Recognition of a Lactobacillus leucine-rich repeat protein by a helical minibinder

The target came from a BspA family leucine-rich repeat surface protein of Lactobacillus kitasatonis: IPRSILDIYLKALSNAGTKAVDLSGINLSPNVTSLHGLFASMPNLESVNLSGLDISHITDMSDMFLGDGNLESLDLSGLDLSNVTNTSLMFGWAGGKIKSVNLDNTKGVTREILDEYVNAARRTNKTNLDLSHITLASNIT

The starting design was a minibinder of 90 residues: SREARRELREAAREFRETAREPRRNNQEAADRGDREYLRGQGGEDFQILAAEYTEIRRAYLDVIESDPEGRRLHRLMHRDLEELFALLNQ

Backbone model:
Amino acid sequence: IPRSILDIYLKALSNAGTKAVDLSGINLSPNVTSLHGLFASMPNLESVNLSGLDISHITDMSDMFLGDGNLESLDLSGLDLSNVTNTSLMFGWAGGKIKSVNLDNTKGVTREILDEYVNAARRTNKTNLDLSHITLASNIT
Amino acid sequence: SREARRELREAAREFRETAREPRRNNQEAADRGDREYLRGQGGEDFQILAAEYTEIRRAYLDVIESDPEGRRLHRLMHRDLEELFALLNQ
């Protein structure tokens, strides 16, 4: 699916007030290298499932959830984020209600995503974080 | 087109002018430790500007991706948002 078609689809869902979006079953066109702003300004959005999506070629996830102030649940399990170099404002004004970030078997977890995973645990008073199924980006120390 | 580039230039100028006061107010609140302001008005100002930026980017994406001036204007607006958001995370 091309990025332009995905944008049209998501805009229609946003206009309908959709609270949950599941993209786990789609195949992105190989020439899509950026997910910049994909879910930006979807104020009714509460959950997003990207589990298992083949995004190993994506380099840019900036602004992905910019302004999504009702977002509570994010499934990023099974993703390969190893080529992502830009996550600026990925959770800009979006992380205040996130209670669950699923990173099971996710590779290349960036600092911004890891911070939100920790914040979600903090918001739900979890005292035991299991990082054994998560691979961090090589540039995180 | 030339008209789209001119429109983007004006939109970017207006966006950046609109962002100046919220940035100053948030900086002053951050310096004072006024978390109530930052969580309230500061955050609402950011959300409004983020929505405006998003609409400008969507409207002028072709110019932003193809024209060097478009790319620069986009980067400047985005940087204003980044700086504003950083103040909220104090």
């Amino acid at each position: 699916i091309p990025r332009s078609i995905l944008d049209i689809y998501l805009k229609a869902l946003s206009n309908a007030g959709t609270k949950a979006v599941d993209l786990s079953g789609i195949n992105l066109s190989p020439n899509v290298t950026s997910l910049h702003g994909l879910f930006a300004s979807m104020p009714n959005l509460e959950s997003v499932n990207l589990s298992g999506l083949d995004i190993s070629h994506i380099t840019d996830m900036s602004d992905m959830f910019l302004g999504d102030g009702n977002l509570e649940s994010l499934d990023l399990s099974g993703l390969d984020l190893s080529n992502v170099t830009n996550t600026s404002l990925m959770f800009g004004w979006a992380g205040g209600k996130i209670k669950s970030v699923n990173l099971d078997n996710t590779k290349g977890v960036t600092r911004e995503i890891l911070d939100e995973y920790v914040n979600a645990a903090r918001r739900t008073n979890k005292t035991n974080l299991d990082l054994s199924h998560i691979t961090l980006a090589s540039n995180i120390t | 087109s030339r008209e789209a580039r001119r429109e983007l230039r004006e939109a970017a100028r207006e966006f950046r002018e609109t962002a100046r006061e919220p940035r100053r107010n948030n900086q002053e609140a951050a310096d004072r430790g006024d978390r109530e302001y930052l969580r309230g008005q500061g955050g609402e100002d950011f959300q409004i500007l983020a929505a405006e930026y998003t609409e400008i980017r969507r409207a002028y994406l072709d110019v932003i991706e193809s024209d060097p001036e478009g790319r620069r204007l986009h980067r400047l607006m985005h940087r204003d948002l980044e700086e504003l958001f950083a103040l909220l995370n104090q």

The site lay mostly on target loops, where polar His36, Ser41 and Asp63 adjoined hydrophobic Leu66, Leu89 and Trp93, with charged Arg3, Asp7 and Lys11 nearby. The binder met it with its second and third helices. No affinity was measured; all structures and outcomes here are predictions. Every replacement was made in the binder, on the best design so far, called the template.

The first design had histidine in place of Thr54, a second-helix residue that hydrogen-bonded to target Ser41. This was predicted to improve binding, and the design became the template. His54 lay against target His36 and Ala40 and hydrogen-bonded to Asp63, probably because the imidazole could reach a carboxylate that threonine could not. Binder Arg57 meanwhile left target His36 for a salt bridge with Asp7.

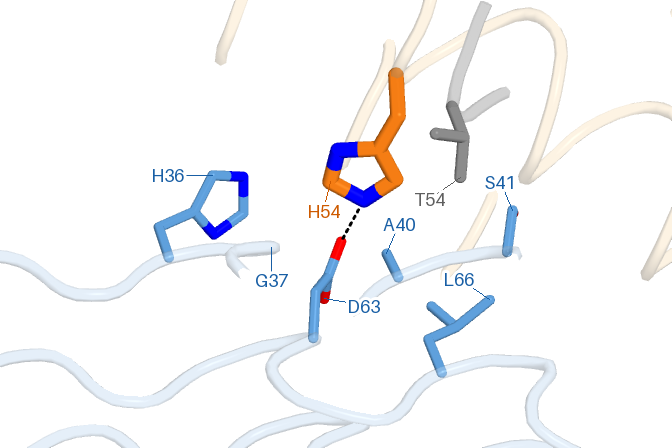
Histidine (orange) in place of Thr54 (gray), with target residues including His36, Ala40 and Asp63 in blue. Only one of the repeated predictions is pictured each time, with dashes for its possible hydrogen bonds; only those that persist from model to model count as bonds in the text.

Next came tyrosine in place of both Arg39 and Arg57 in the second helix. Arg39 had grazed target Trp93, while Arg57 had paired with target Asp7 close to Arg3. Binding was predicted to improve greatly, and both tyrosines were kept. Tyr39 rested on target Trp93 and Tyr57 on target His36. Aromatic packing and relief of repulsion from Arg3 may have outweighed the lost salt bridge, though the contributions were not separated.

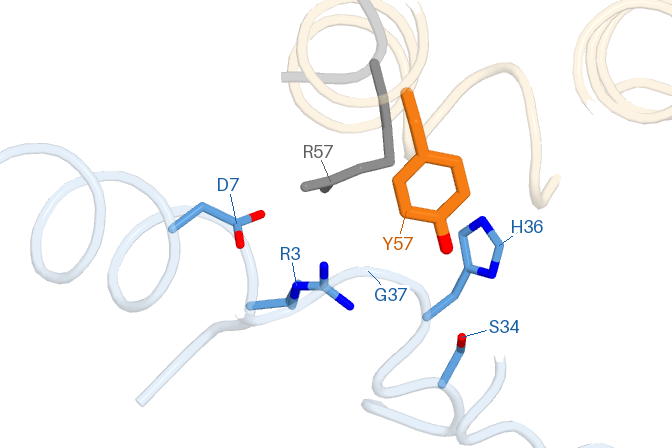
Tyrosine in place of Arg57, with target Arg3, Asp7 and His36.

Another design put serine in place of Ala50, alanine in place of Glu55, aspartate in place of Arg58 and glutamate in place of Phe85. On the target, Ala50 had brushed Ser41 and Leu66, Glu55 had paired with Lys11, Arg58 had bonded to the backbone of Gly37 and Ala40, and Phe85 had covered Leu89, Gly92 and Trp93. The set was predicted to impair binding severely. No reliable complex emerged; an acid at binder position 58, near target Asp7, was one possible cause.

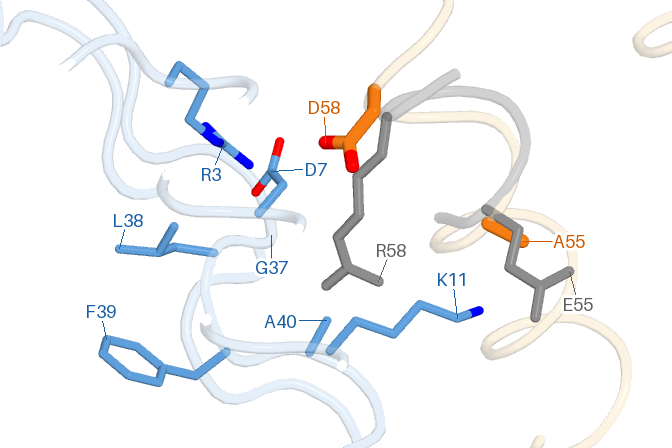
Aspartate in place of Arg58 and alanine in place of Glu55, overlaid on the template pose near target Asp7 and Lys11.

Glutamine in place of binder Leu38, arginine in place of Phe46, threonine in place of Ala50 and glutamine in place of Asn89 followed. Phe46 had sat against target Leu66 and Trp93, and Asn89 had bonded to target Arg123; the others made only glancing contact. Predicted binding was greatly impaired, and the binder could not be placed with confidence. A charge at position 46 plausibly suited the hydrophobic patch poorly.

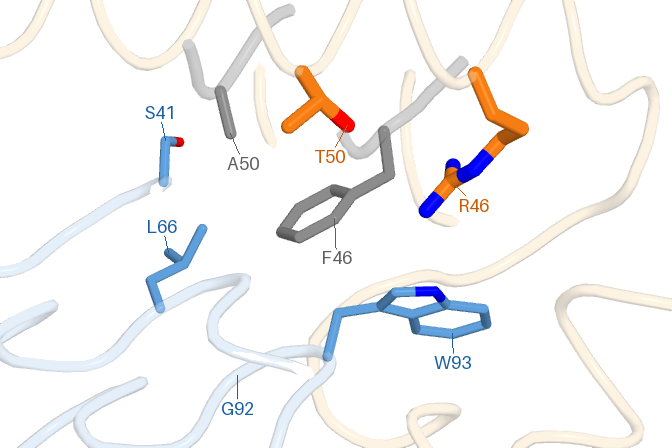
Arginine in place of Phe46 and threonine in place of Ala50, overlaid on the template pose near target Leu66 and Trp93.

Leucine in place of Gln47, which lay against target Trp93, was paired with lysine in place of Glu82, which skimmed target Ser88 and Leu89. Together they were predicted to impair binding sharply. The model found no dependable pose, and the former contacts did not explain why.

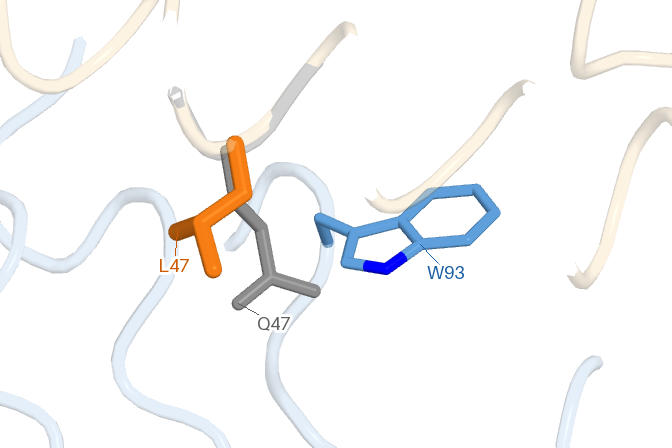
Leucine in place of Gln47, overlaid on the template pose beside target Trp93.

The same two replacements were then combined with alanine in place of Asn26, a first-helix residue without steady target contact, and aspartate in place of Phe85, the third-helix ring over target Leu89, Gly92 and Trp93. This combination was predicted to improve binding, and all four entered the template. Leu47 met target Trp93, Lys82 and Asp85 lay against target Leu89, and Asp85 hydrogen-bonded to Trp93. Ala26, Asp85 or both had therefore reversed the preceding result. Asp85 seemed the likelier contributor, through its new bond and perhaps by balancing the charge of Lys82 a turn away.

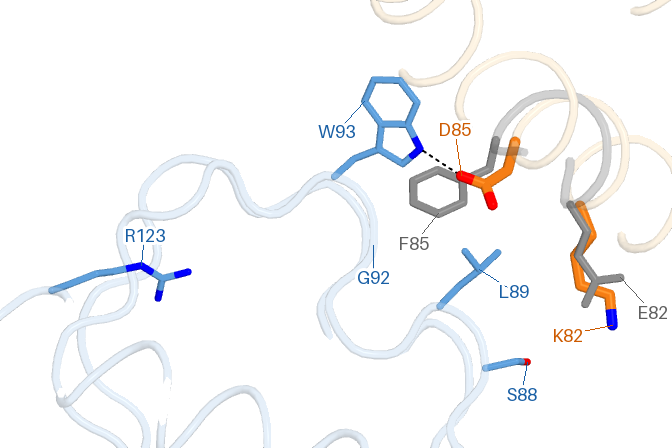
Aspartate in place of Phe85 and lysine in place of Glu82, with target Ser88, Leu89 and Trp93.

The new template received glutamine in place of Glu21, threonine in place of His54, glutamate in place of Leu61 and arginine in place of His78. Both histidines had bonded to target Asp63, Leu61 had touched target Arg3, and Glu21 had no steady partner. The prediction was for much impaired binding. The binder shifted, Thr54 made only faint contact, and binder Tyr53 lost its hold on target His36. Arg78 formed a salt bridge with Asp63, apparently too little compensation.

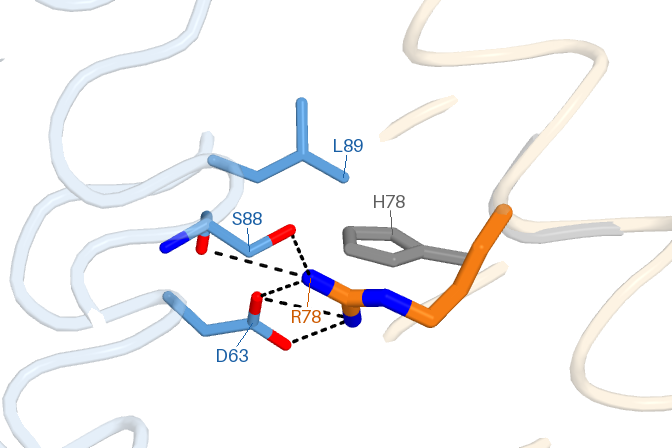
Arginine in place of His78, with the template overlaid on the new pose near target Asp63, Ser88 and Leu89.

Tyrosine in place of Lys82, which rested on target Leu89, was tried alone. Predicted binding stayed about level, so the lysine remained. Tyr82 hydrogen-bonded to target Asp63 and the Ser88 backbone, but binder His78 lost Asp63, suggesting that one partner had merely displaced another.

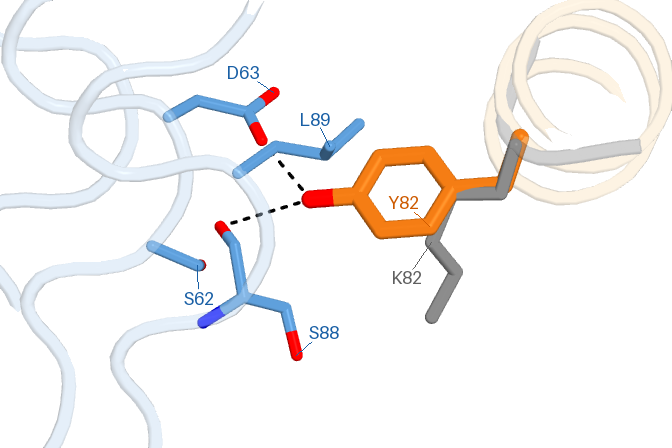
Tyrosine in place of Lys82, with target Asp63, Ser88 and Leu89.

Aspartate in place of Tyr53 altered a second-helix residue that both touched and hydrogen-bonded to target His36. This single replacement was predicted to impair binding severely and left no trustworthy pose. Aspartate was probably too short to stand in for the phenol ring, and target Asp63 may have repelled it.

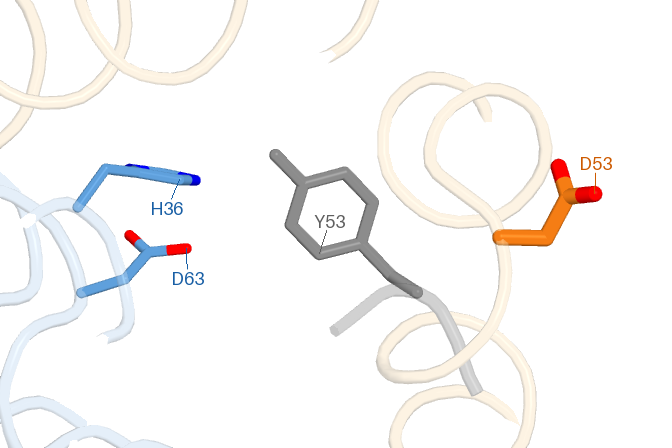
Aspartate in place of Tyr53, overlaid on the template pose near target His36 and Asp63.

A further design carried arginine in place of Gly43, glutamate in place of both His54 and Arg58, and phenylalanine in place of His74. On the target, His54 had engaged Asp63 and Arg58 the backbone of Gly37 and Ala40, while Gly43 and His74 had grazed Trp93 and His36, respectively. A large impairment of binding was predicted, with no convincing complex. The glutamates probably set negative charge against oxygens that had been accepting hydrogen bonds.

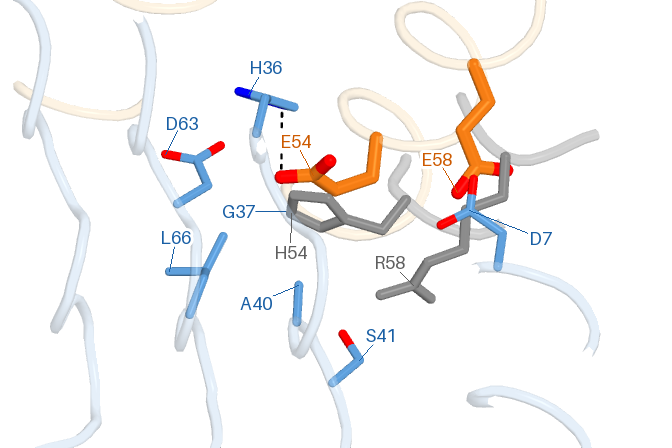
Glutamate in place of His54 and Arg58, with target Asp7, Gly37, Ala40 and Asp63.

Arginine in place of Tyr39, Tyr57 and Leu61 was combined with tyrosine in place of Asp85. Tyr39 by now lacked steady contact; the others had touched target His36, Arg3, and Leu89 with Trp93, respectively. Binding was predicted to be little changed, and the template stood. Arg57 paired with target Asp7 and Tyr85 covered target Leu89, Gly92 and Trp93. These gains may have been offset as Arg57 and Arg61 approached the like charge of target Arg3 and binder Arg58 lost its backbone bonds.

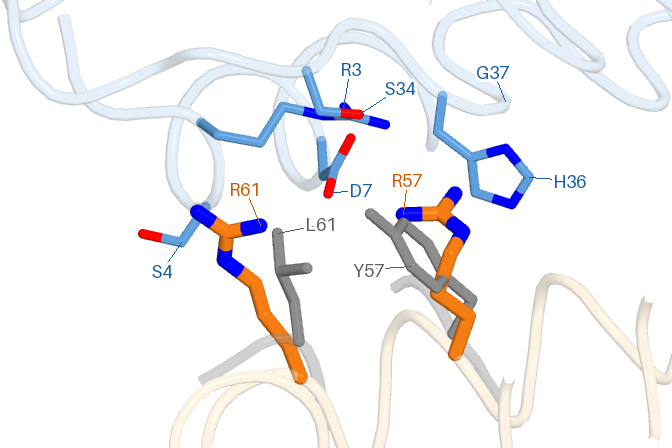
Arginine in place of Tyr57 and Leu61, with target Arg3, Asp7 and His36.

Arginine in place of Ala51, which brushed target Ser41, came with proline in place of His54, the partner of target Ala40 and Asp63. The pair was predicted to impair binding greatly, and no pose could be assigned with confidence. Proline cannot donate the histidine's hydrogen bond and may have distorted the second helix, though the bulky arginine could also have contributed.

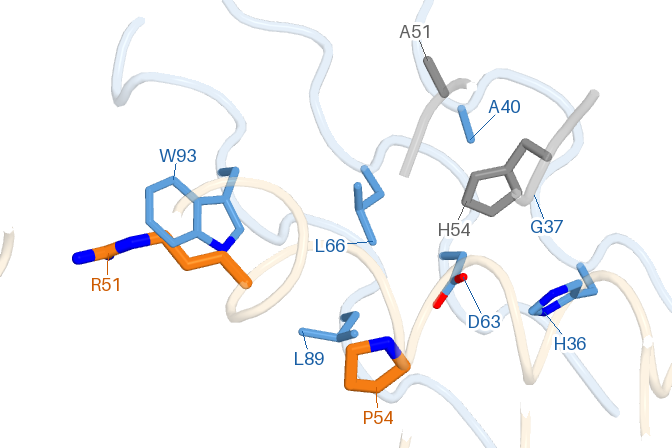
Proline in place of His54 and arginine in place of Ala51, overlaid on the template pose near target Ala40 and Asp63.

Asparagine in place of Asp85 removed a charge beside target Leu89 and Trp93. It made no appreciable difference to predicted binding and was not adopted. Asn85 preserved both the packing and the hydrogen bond, so the negative charge appeared dispensable, even as a counterweight to binder Lys82.

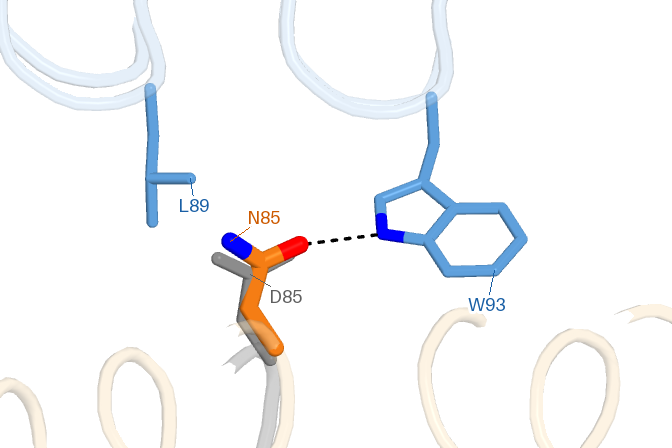
Asparagine in place of Asp85, with target Leu89 and Trp93.

The next design had leucine in place of Phe46, tryptophan in place of Tyr57, tyrosine in place of Arg58 and glutamate in place of Asp85. The original residues had spanned the target from His36, Gly37 and Ala40 to Leu66, Leu89 and Trp93. These replacements were predicted to impair binding heavily. In a shifted pose, Leu46 kept target Trp93 but missed Leu66, and Tyr58 lay on target Asp7 without the arginine's backbone bonds. Trp57 and Glu85 retained their target partners, making positions 46 and 58 the likelier causes.

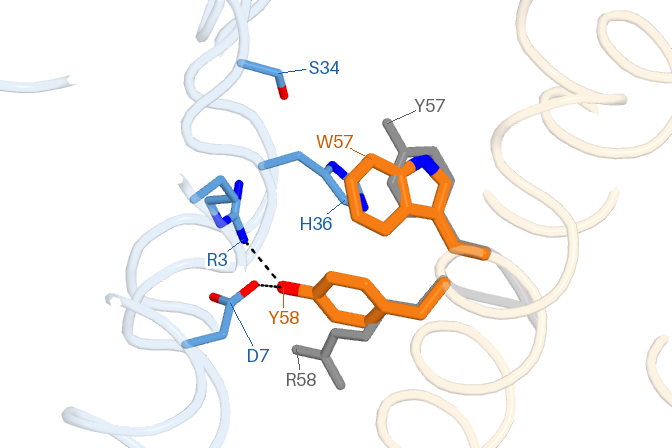
Tyrosine in place of Arg58 and tryptophan in place of Tyr57, with the template overlaid on the new pose near target Asp7 and His36.

Glycine in place of Tyr37, arginine in place of Gly43 and His78, and glutamate in place of Arg58 were tried together. Tyr37 had no steady contact, Gly43 had skimmed target Trp93, His78 had met target His36 and Asp63, and Arg58 had held the target backbone. Binding was predicted to be impaired. Arg43 reached Trp93, Arg78 paired with Asp63, and Glu58 paired with target Lys11. Glu58 also sat near target Asp7 and lacked the backbone bonds, which may have cost more than the salt bridges returned.

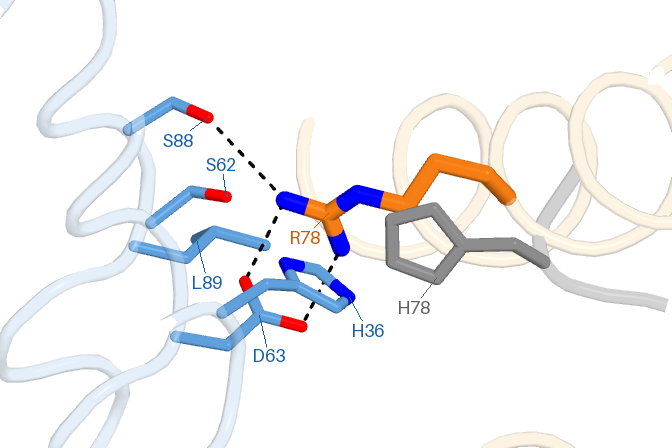
Arginine in place of His78, with target His36, Asp63 and Ser88.

Tryptophan in place of Phe46 enlarged the second-helix ring lying on target Leu66 and Trp93. By itself it was predicted to impair binding greatly. Trp46 touched the same residues, so the contacts offered no explanation; the larger indole may simply have fitted less well.

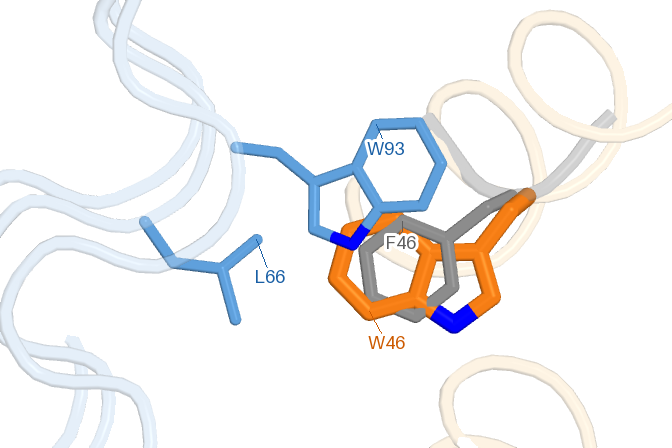
Tryptophan in place of Phe46, with target Leu66 and Trp93.

Valine in place of Ala26, glutamate in place of Asp34 and Lys82, and threonine in place of His54 made up another design. Of these, only His54, on target Ala40 and Asp63, and Lys82, on target Leu89, had made steady contact. The computed outcome was strongly impaired binding. Glu82 bonded to target Ser88, but Thr54 did not reach Asp63. That loss was a likely cause, given the earlier advantage of histidine over threonine alone.

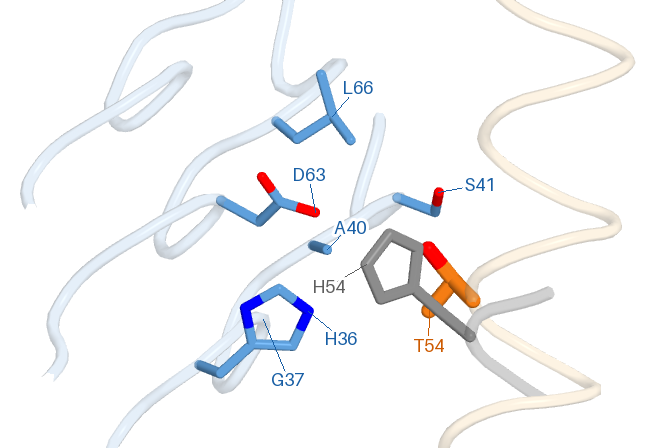
Threonine in place of His54, with target Ala40, Ser41 and Asp63.

The best design was thus the sixth, carrying Ala26, Tyr39, Leu47, His54, Tyr57, Lys82 and Asp85. It had a confidently modelled interface and was predicted to bind far better than the start: SREARRELREAAREFRETAREPRRNAQEAADRGDREYLYGQGGEDFLILAAEYHEIYRAYLDVIESDPEGRRLHRLMHRDLKELDALLNQ

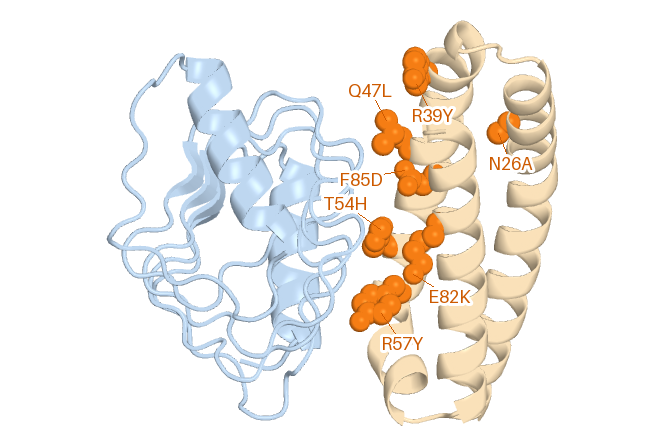
The final complex, with the target pale blue, the binder pale orange and side chains that differ from the start as orange spheres.

At the polar part of this target, the predictions favored binder histidines at 54 and 78 to hydrogen-bond with target Asp63, tyrosines at 53 and 57 against target His36, and arginine at 58 to reach the backbone of target Gly37 and Ala40. At the hydrophobic part they favored phenylalanine at 46 on target Leu66 and Trp93, accompanied by binder Leu47 and Leu88. The evidence was firmest for Phe46, Tyr53 and His54, each tested singly. Binder position 82 accepted lysine or tyrosine, and 85 accepted aspartate or asparagine as a partner for target Trp93.

The predictions disfavored tryptophan at binder position 46 and aspartate at 53. Less certainly, because other replacements came with them, they disfavored arginine or leucine at 46, glutamate or proline at 54, acids at 58, arginine at 78 and glutamate at 85. Every design that gave up His54 fared much worse, and new salt bridges did not reliably make up for lost hydrogen bonds and packing.